Designing a minibinder against a DUF4262 domain-containing protein

How do you cover a surface that mixes exposed strand backbone, hydrophobic side chains and charges of both signs? That was the problem at this site on a DUF4262 domain-containing protein from Methylobacteriaceae. Burying its polar groups without giving them partners would cost energy. All structures and outcomes below were computed from models of the interface, and none was measured.

Target sequence: MADRLRREHDNAQRPIGIRSFENEDGRWAHTVGLIDHGMPELMVTGLDRDTGVAVLRKATQDIIDRSGAVDGDVSDRIADRSVMFRALPLERAGRYAMEAANRAPSQFHALQVVWPDGEGHFPWMPGCDPDVARAQAVIADLDPPSAGYAPRPF

Starting binder, 80 residues: MRYVKAELSDDYARPIDEDGEVREFRVVYYLGDDPTVLMLRLEDEDEDPDYANYYKIWVDADGRIINIDRIYRVKDDPAR

Folding the sequences together gives this model.
Amino acid sequence: MADRLRREHDNAQRPIGIRSFENEDGRWAHTVGLIDHGMPELMVTGLDRDTGVAVLRKATQDIIDRSGAVDGDVSDRIADRSVMFRALPLERAGRYAMEAANRAPSQFHALQVVWPDGEGHFPWMPGCDPDVARAQAVIADLDPPSAGYAPRPF
Amino acid sequence: MRYVKAELSDDYARPIDEDGEVREFRVVYYLGDDPTVLMLRLEDEDEDPDYANYYKIWVDADGRIINIDRIYRVKDDPAR
Repeated sequence: MADRLRREHDNAQRPIGIRSFENEDGRWAHTVGLIDHGMPELMVTGLDRDTGVAVLRKATQDIIDRSGAVDGDVSDRIADRSVMFRALPLERAGRYAMEAANRAPSQFHALQVVWPDGEGHFPWMPGCDPDVARAQAVIADLDPPSAGYAPRPF
Repeated sequence: MRYVKAELSDDYARPIDEDGEVREFRVVYYLGDDPTVLMLRLEDEDEDPDYANYYKIWVDADGRIINIDRIYRVKDDPAR
């Protein structure tokens, strides 16, 4: 009883935050707290801070409204063009969203919000603007369906 | 200057450079355990409210630093 009431109370009161980072190679931002609501954390790369925060705020509302998202889901409710949610490998997601991974180590998982170029091409599509693909390169490596795929040893 | 290994404790890390000089940093976040990935606070948190500086280091089981990255955190925002 107390655990159930505490979890319900915690979910209703805990804020969902956004953390924004940059390094020599680019910018990224991620949510912290969506896991507490039973949803994946969200990440975006390659946008200036204010744009990235706006995208994550709309994506947060969208994923809450639809009660989650999975790899390959498309939304037209976040930006002028449709964006795609893409699942991140757990190790890579944790390295870029370390606060979120530390907060919920057994439940943590994340989706990247992937935005297309001016003609609607996503980074893995032929003809995508190279600048758009490069801005999201942390994630671009997640799409190789190549026959040579193998998990990297630790 | 290049850090080559680190001594780790619960709350801080002590990276050691090629000349044997030791620095001490507060551990803010960590992940994994071969390599352990650590996010280390470099500066006082109230110097620039828009930025915080971190090293992100990867430390193998022998205590060697196998990668290091300099990261800037911009101030936090609510998602809703």

In the starting model, the binder's last strand and tail ran along target residues I16 to N23, while its sheet faced the target helix carrying R95, M98, E99 and N102. All mutations were in the binder, each made on the running best, which was initially this design.

1. Judged against the running best, Y29H, M39L, W58E and A79G together conferred greatly diminished predicted binding. No reliable pose emerged. Binder Y29 had hydrogen-bonded to target E99, M39 had rested on target F21 and M98, W58 on target R95, and A79 on target I16, I18 and T60. With sheet and tail changed at once, no single mutation could be blamed.

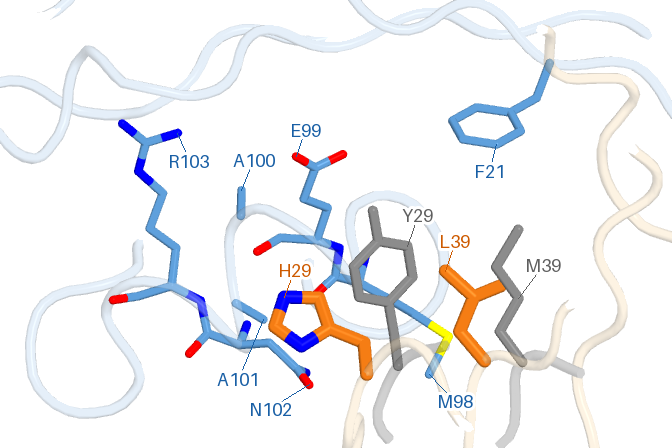
Y29H and M39L overlaid on the earlier pose near target F21, M98, E99 and N102, with old side chains gray, new ones orange and target residues blue. Here and below, any dashes link polar atoms that lie close in one sampled model; the description keeps to bonds found in a majority of the models.

2. Consider V37P, Y51E, R73Q and D77E, which made predicted binding far worse and left the placement uncertain. Binder V37 had touched target M98, while Y51 had no lasting contact. R73 and D77 had formed salt bridges with target E99 and R49, respectively. Glutamine removes a charge, glutamate moves one outward, and proline disrupts strand hydrogen bonding, so several causes were plausible.

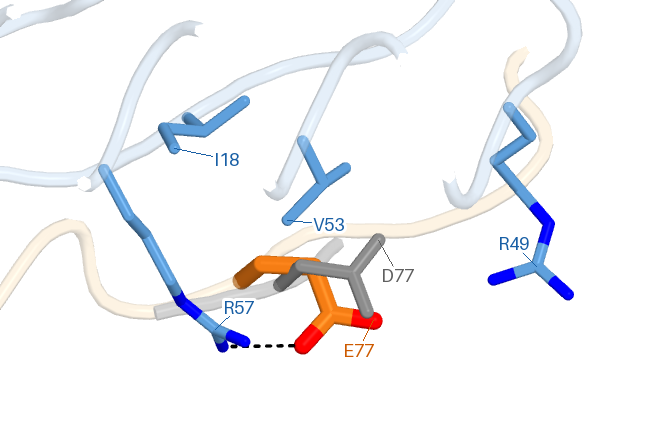
D77E near target I18, R49, V53 and R57.

3. What Y29H, L38Y, I71A and D76N produced was much weaker predicted binding, without a dependable pose. Binder L38 had only grazed target M98, but I71 had nestled against target F21 and W28, which alanine would struggle to reach. The variant also replaced Y29 and neutralized D76, the salt-bridge partner of target R19.

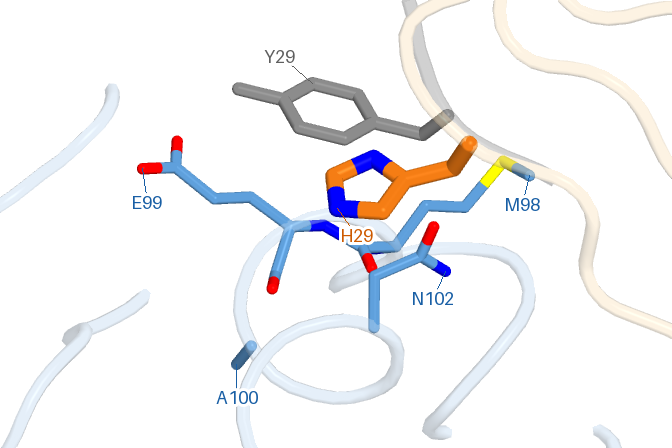
Y29H overlaid on the earlier pose near target M98, E99 and N102.

4. Computationally, the binder carrying D76F bound very unfavorably compared with the running best, and could not be placed with confidence. The aspartate, in the binder's tail, had lain against target R19 and paired with its charge. An aromatic ring can stack on arginine, but here that was apparently no substitute for a carboxylate.

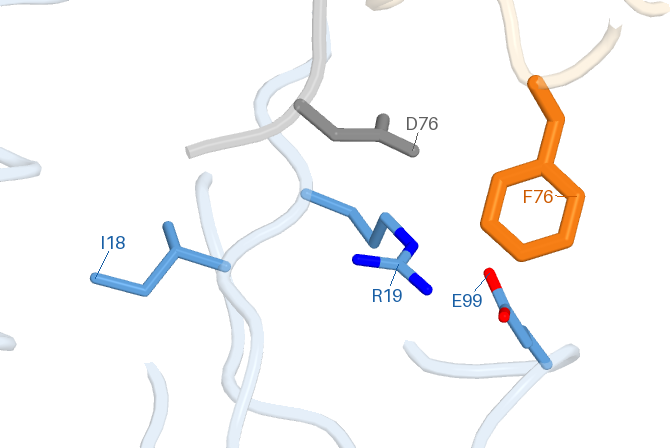
D76F overlaid on the earlier pose near target I18 and R19.

5. Judged against the running best, Y29N sharply diminished predicted binding, again with no trustworthy pose. From the binder's fourth strand, tyrosine had covered target M98, E99 and N102 and hydrogen-bonded to E99. Asparagine can also donate hydrogen bonds, but probably lacked the reach and broad face needed here.

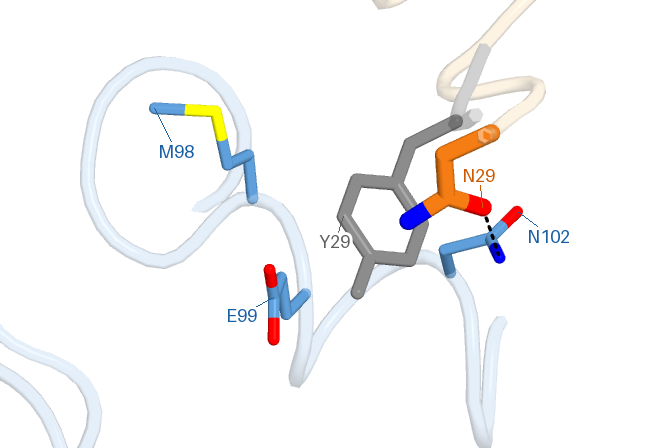
Y29N near target M98, E99 and N102.

6. Consider K56Y, which worsened predicted binding. Lysine, on the binder's sixth strand, had touched target M98 and hydrogen-bonded to the backbone of target R95. Tyrosine kept only the M98 contact, and small gains in the tail did not compensate. The missing bond may have mattered, as may the fit of a rigid ring against the helix.

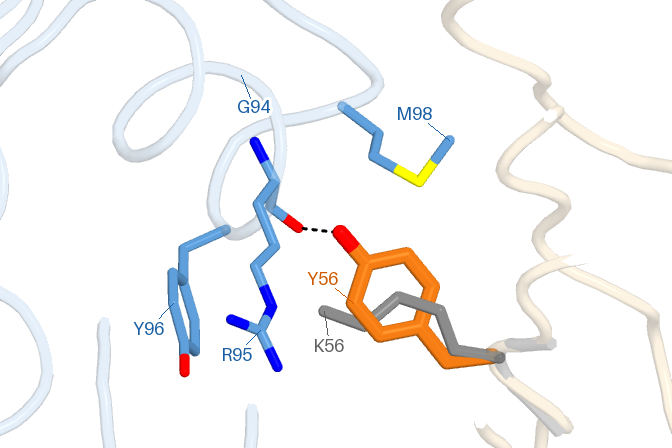
K56Y near target G94, R95 and M98, with the old binder overlaid on the new pose.

7. What V74M produced was tighter predicted binding, and it became the running best. Valine, at the end of the binder's last strand, had paired backbones with target S20 and touched target R49. Methionine preserved this and also reached across S20 and F21, suggesting that its longer, flexible chain covered surface valine had left open. Binder K75 also gained a backbone hydrogen bond to target R49, and binder R80 settled against target I16.

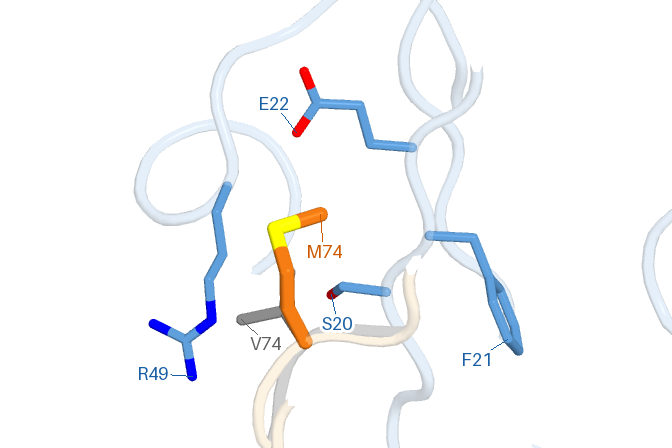
V74M near target S20, F21, E22 and R49.

8. Computationally, the binder carrying I71W, M74H, K75E and D76W bound far less favorably than the running best. The model found no convincing arrangement. Tryptophan may have crowded target F21 and W28, where binder I71 had fitted. Histidine displaced the new methionine, the charge at 75 was reversed near target R49, and the acid facing target R19 was gone.

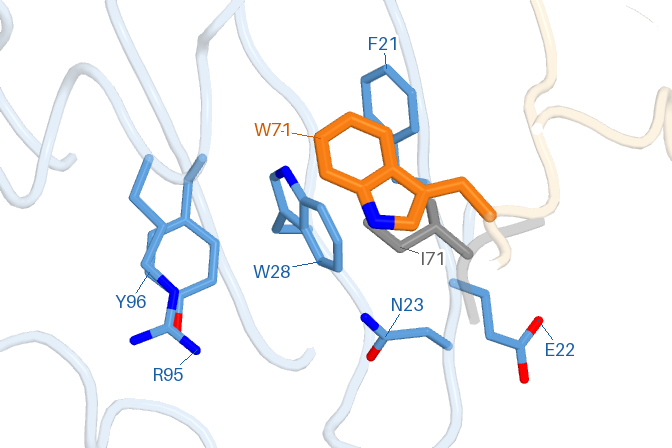
I71W near target F21, E22, N23 and W28.

9. Judged against the running best, L31S, V37L, K56I and Y72K conferred improved predicted binding, and all were carried forward with M74. Binder L31 had leaned on target G94, R95 and M98. Serine kept the M98 contact and hydrogen-bonded to the G94 backbone, while the longer L37 reached target R95 as well as M98. I56 stayed on M98 without lysine's hydrogen bond, so that bond was dispensable in this setting. K72 preserved the backbone pairing with target E22. Better fit along the helix was a plausible explanation, though no mutation was tested alone.

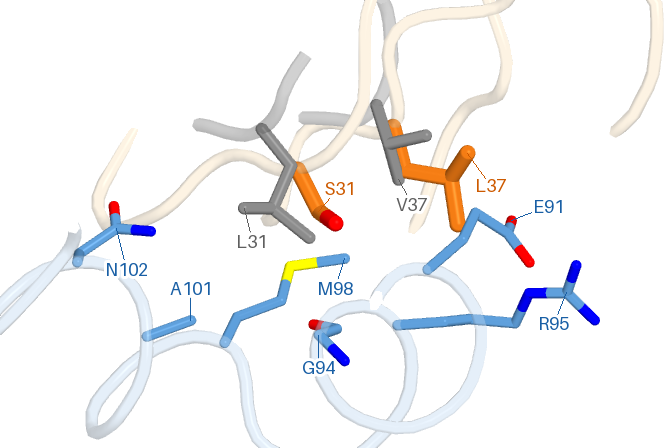
L31S and V37L near target G94, R95 and M98.

10. Consider Y30S, S31Q, W58D and D77L, which weakened predicted binding. Binder S30 kept the backbone hydrogen bond to target N102, Q31 still bonded to target G94, and D58 gained a salt bridge with target R95. L77, however, held on only to target V53, losing the salt bridge to target R49 and the backbone pairing with target I18. Those losses may have outweighed the gain.

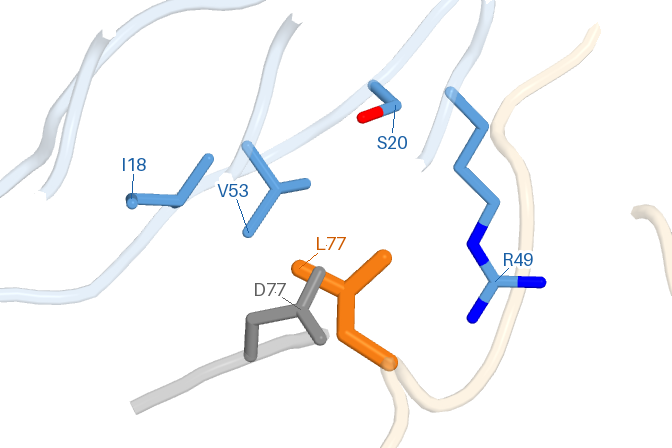
D77L near target I18, R49 and V53, with the old binder overlaid on the new pose.

11. What K72N, R73M, D77M and A79R produced was far weaker predicted binding, with no credible pose. Position 72 had bonded to target E22 through its backbone, so the other mutations were likelier causes. The methionines could not form salt bridges to target E99 and R49, and arginine brought bulk and charge to the spot beside target I16 and I18.

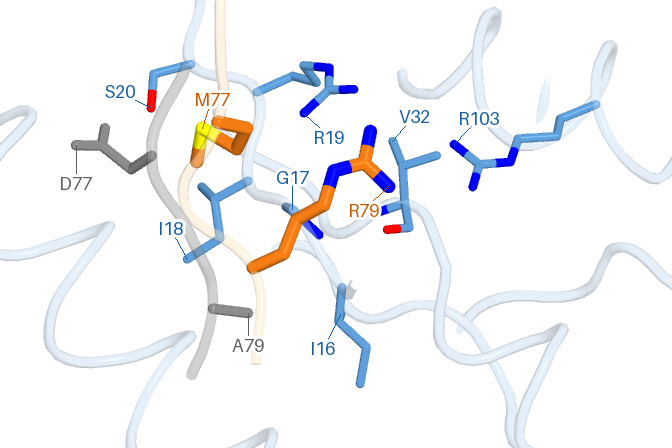
D77M and A79R overlaid on the earlier pose near target I16, I18 and R19.

12. Computationally, the binder carrying A79D bound much less favorably than the running best. Alanine had paired backbones with target I16 and tucked its methyl against target I16, I18 and T60. Aspartate made no persistent contact, probably because this largely nonpolar niche could not accommodate its charge. Farther away, binder S31 left the target helix and binder R73 lost its bridge to target E99.

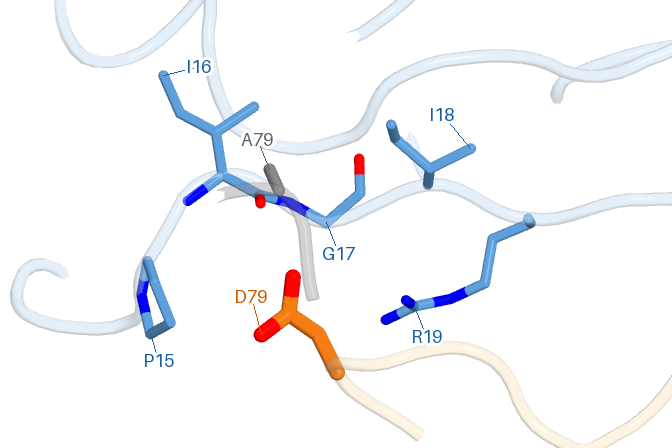
A79D near target I16, G17 and I18, with the old binder overlaid on the new pose.

13. Judged against the running best, S31E, D69S, P78S and R80H greatly reduced predicted binding. Binder E31 traded serine's contacts for a salt bridge with target R95, and S69 lost aspartate's hydrogen bond to target N23. S78 kept the backbone bond to target R57, but H80 no longer reached target T60 and I64. Binder Y29, Y30 and M39 also lost interactions, suggesting widespread loosening.

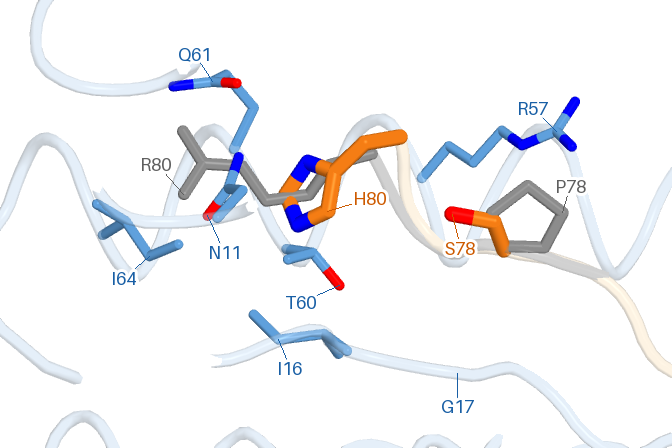
R80H and P78S near target I16, R57, T60 and I64.

14. Consider Y30E, R70D, P78A and A79V, which left predicted binding far worse. Binder E30 lost the backbone bond to target N102, while position 70 remained peripheral. A78 and V79 kept their backbone bonds, and valine even added contact with target R57. Yet binder R80 slipped off target T60, and binder S31 off target G94 and M98. Extra local contact apparently did not ensure a good overall fit.

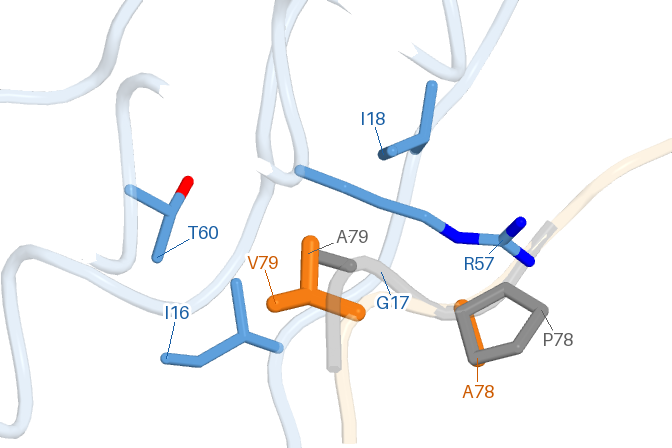
A79V and P78A near target I16, I18, R57 and T60.

15. What R70L produced was much weaker predicted binding. Arginine, on the binder's last strand, had only brushed target E22 and N23, and leucine brushed just N23. The pose nevertheless shifted, breaking hydrogen bonds from binder S31 to target G94 and from binder K75 to target R49. The contacts at 70 did not explain so large an effect.

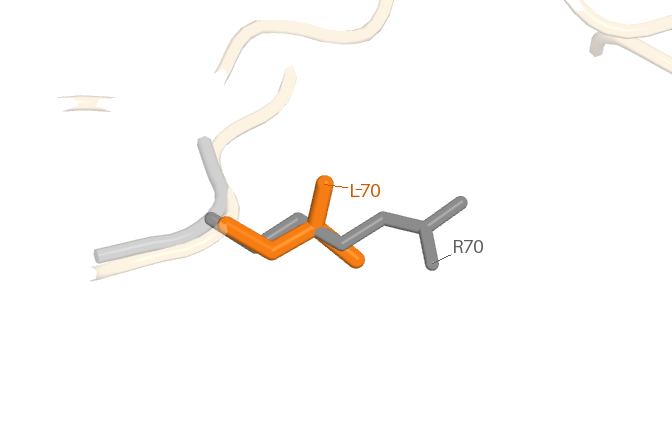
R70L, with the old binder overlaid on the new pose and no target residue near enough to draw.

16. Computationally, the binder carrying D76N bound far less favorably than the running best, and its position became uncertain. Asparagine is close to aspartate in size and shape but cannot form the salt bridge with target R19. Taken with D76F, this suggested that the negative charge itself was needed.

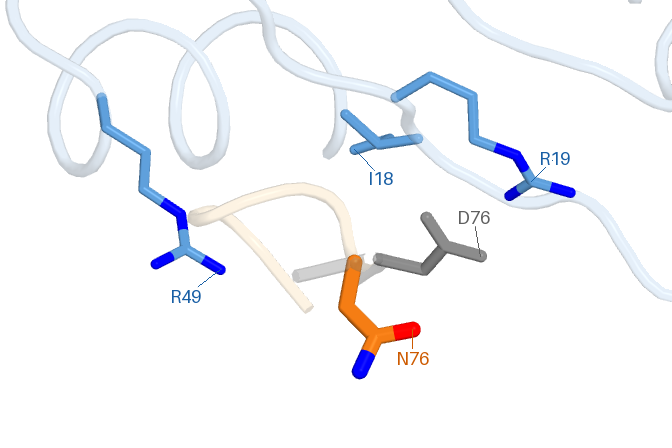
D76N overlaid on the earlier pose near target I18, R19 and R49.

17. Judged against the running best, V28L conferred diminished predicted binding. Valine, on the binder's fourth strand, had no consistent target contact, and leucine merely skimmed target N102. Binder R80, far away, lost contact with target I16. These small changes offered no clear explanation.

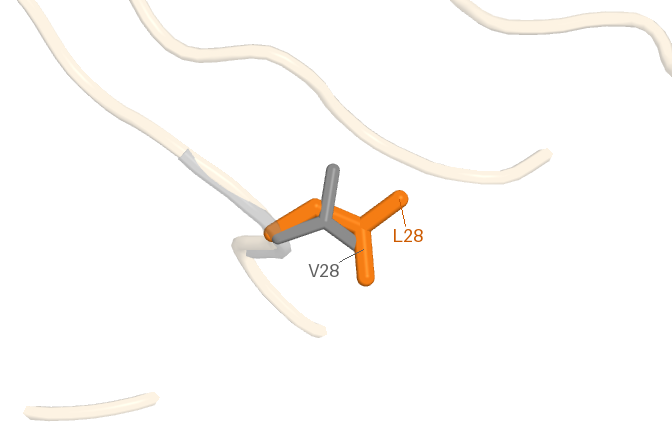
V28L, with no target residue near enough to draw.

The best design overall was variant 9, carrying L31S, V37L, K56I, Y72K and V74M. It was predicted to bind far better than the start, with a confidently modelled interface.

Final binder: MRYVKAELSDDYARPIDEDGEVREFRVVYYSGDDPTLLMLRLEDEDEDPDYANYYIIWVDADGRIINIDRIKRMKDDPAR

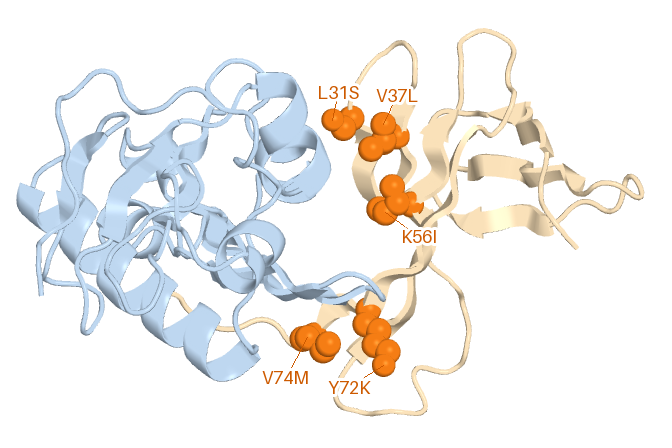
The final complex, with the target pale blue, the binder pale orange and side chains that differ from the start as orange spheres.

So what did this target want? The predictions favored backbone pairing from binder positions 72, 74, 77 and 79 to target E22, S20, I18 and I16. Along that stretch, single mutations supported a long, flexible methionine at 74, aspartate at 76 facing target R19, and a small nonpolar alanine at 79. The best model also kept binder D69 on target N23, I71 on target F21 and W28, and the salt bridges from R73 to target E99 and D77 to target R49, though these positions were only changed in groups.

Against the target helix around M98, the predictions favored tyrosine at binder position 29 and, as a set, a small hydrogen-bonding serine at 31 with aliphatic side chains at 37 and 56. They argued against neutralizing 76, charging 79, shrinking 29 or putting tyrosine at 56. Variants that gained a salt bridge to target R95 while losing established contacts fared worse, and even the peripheral binder residues V28 and R70 were better kept than changed to leucine.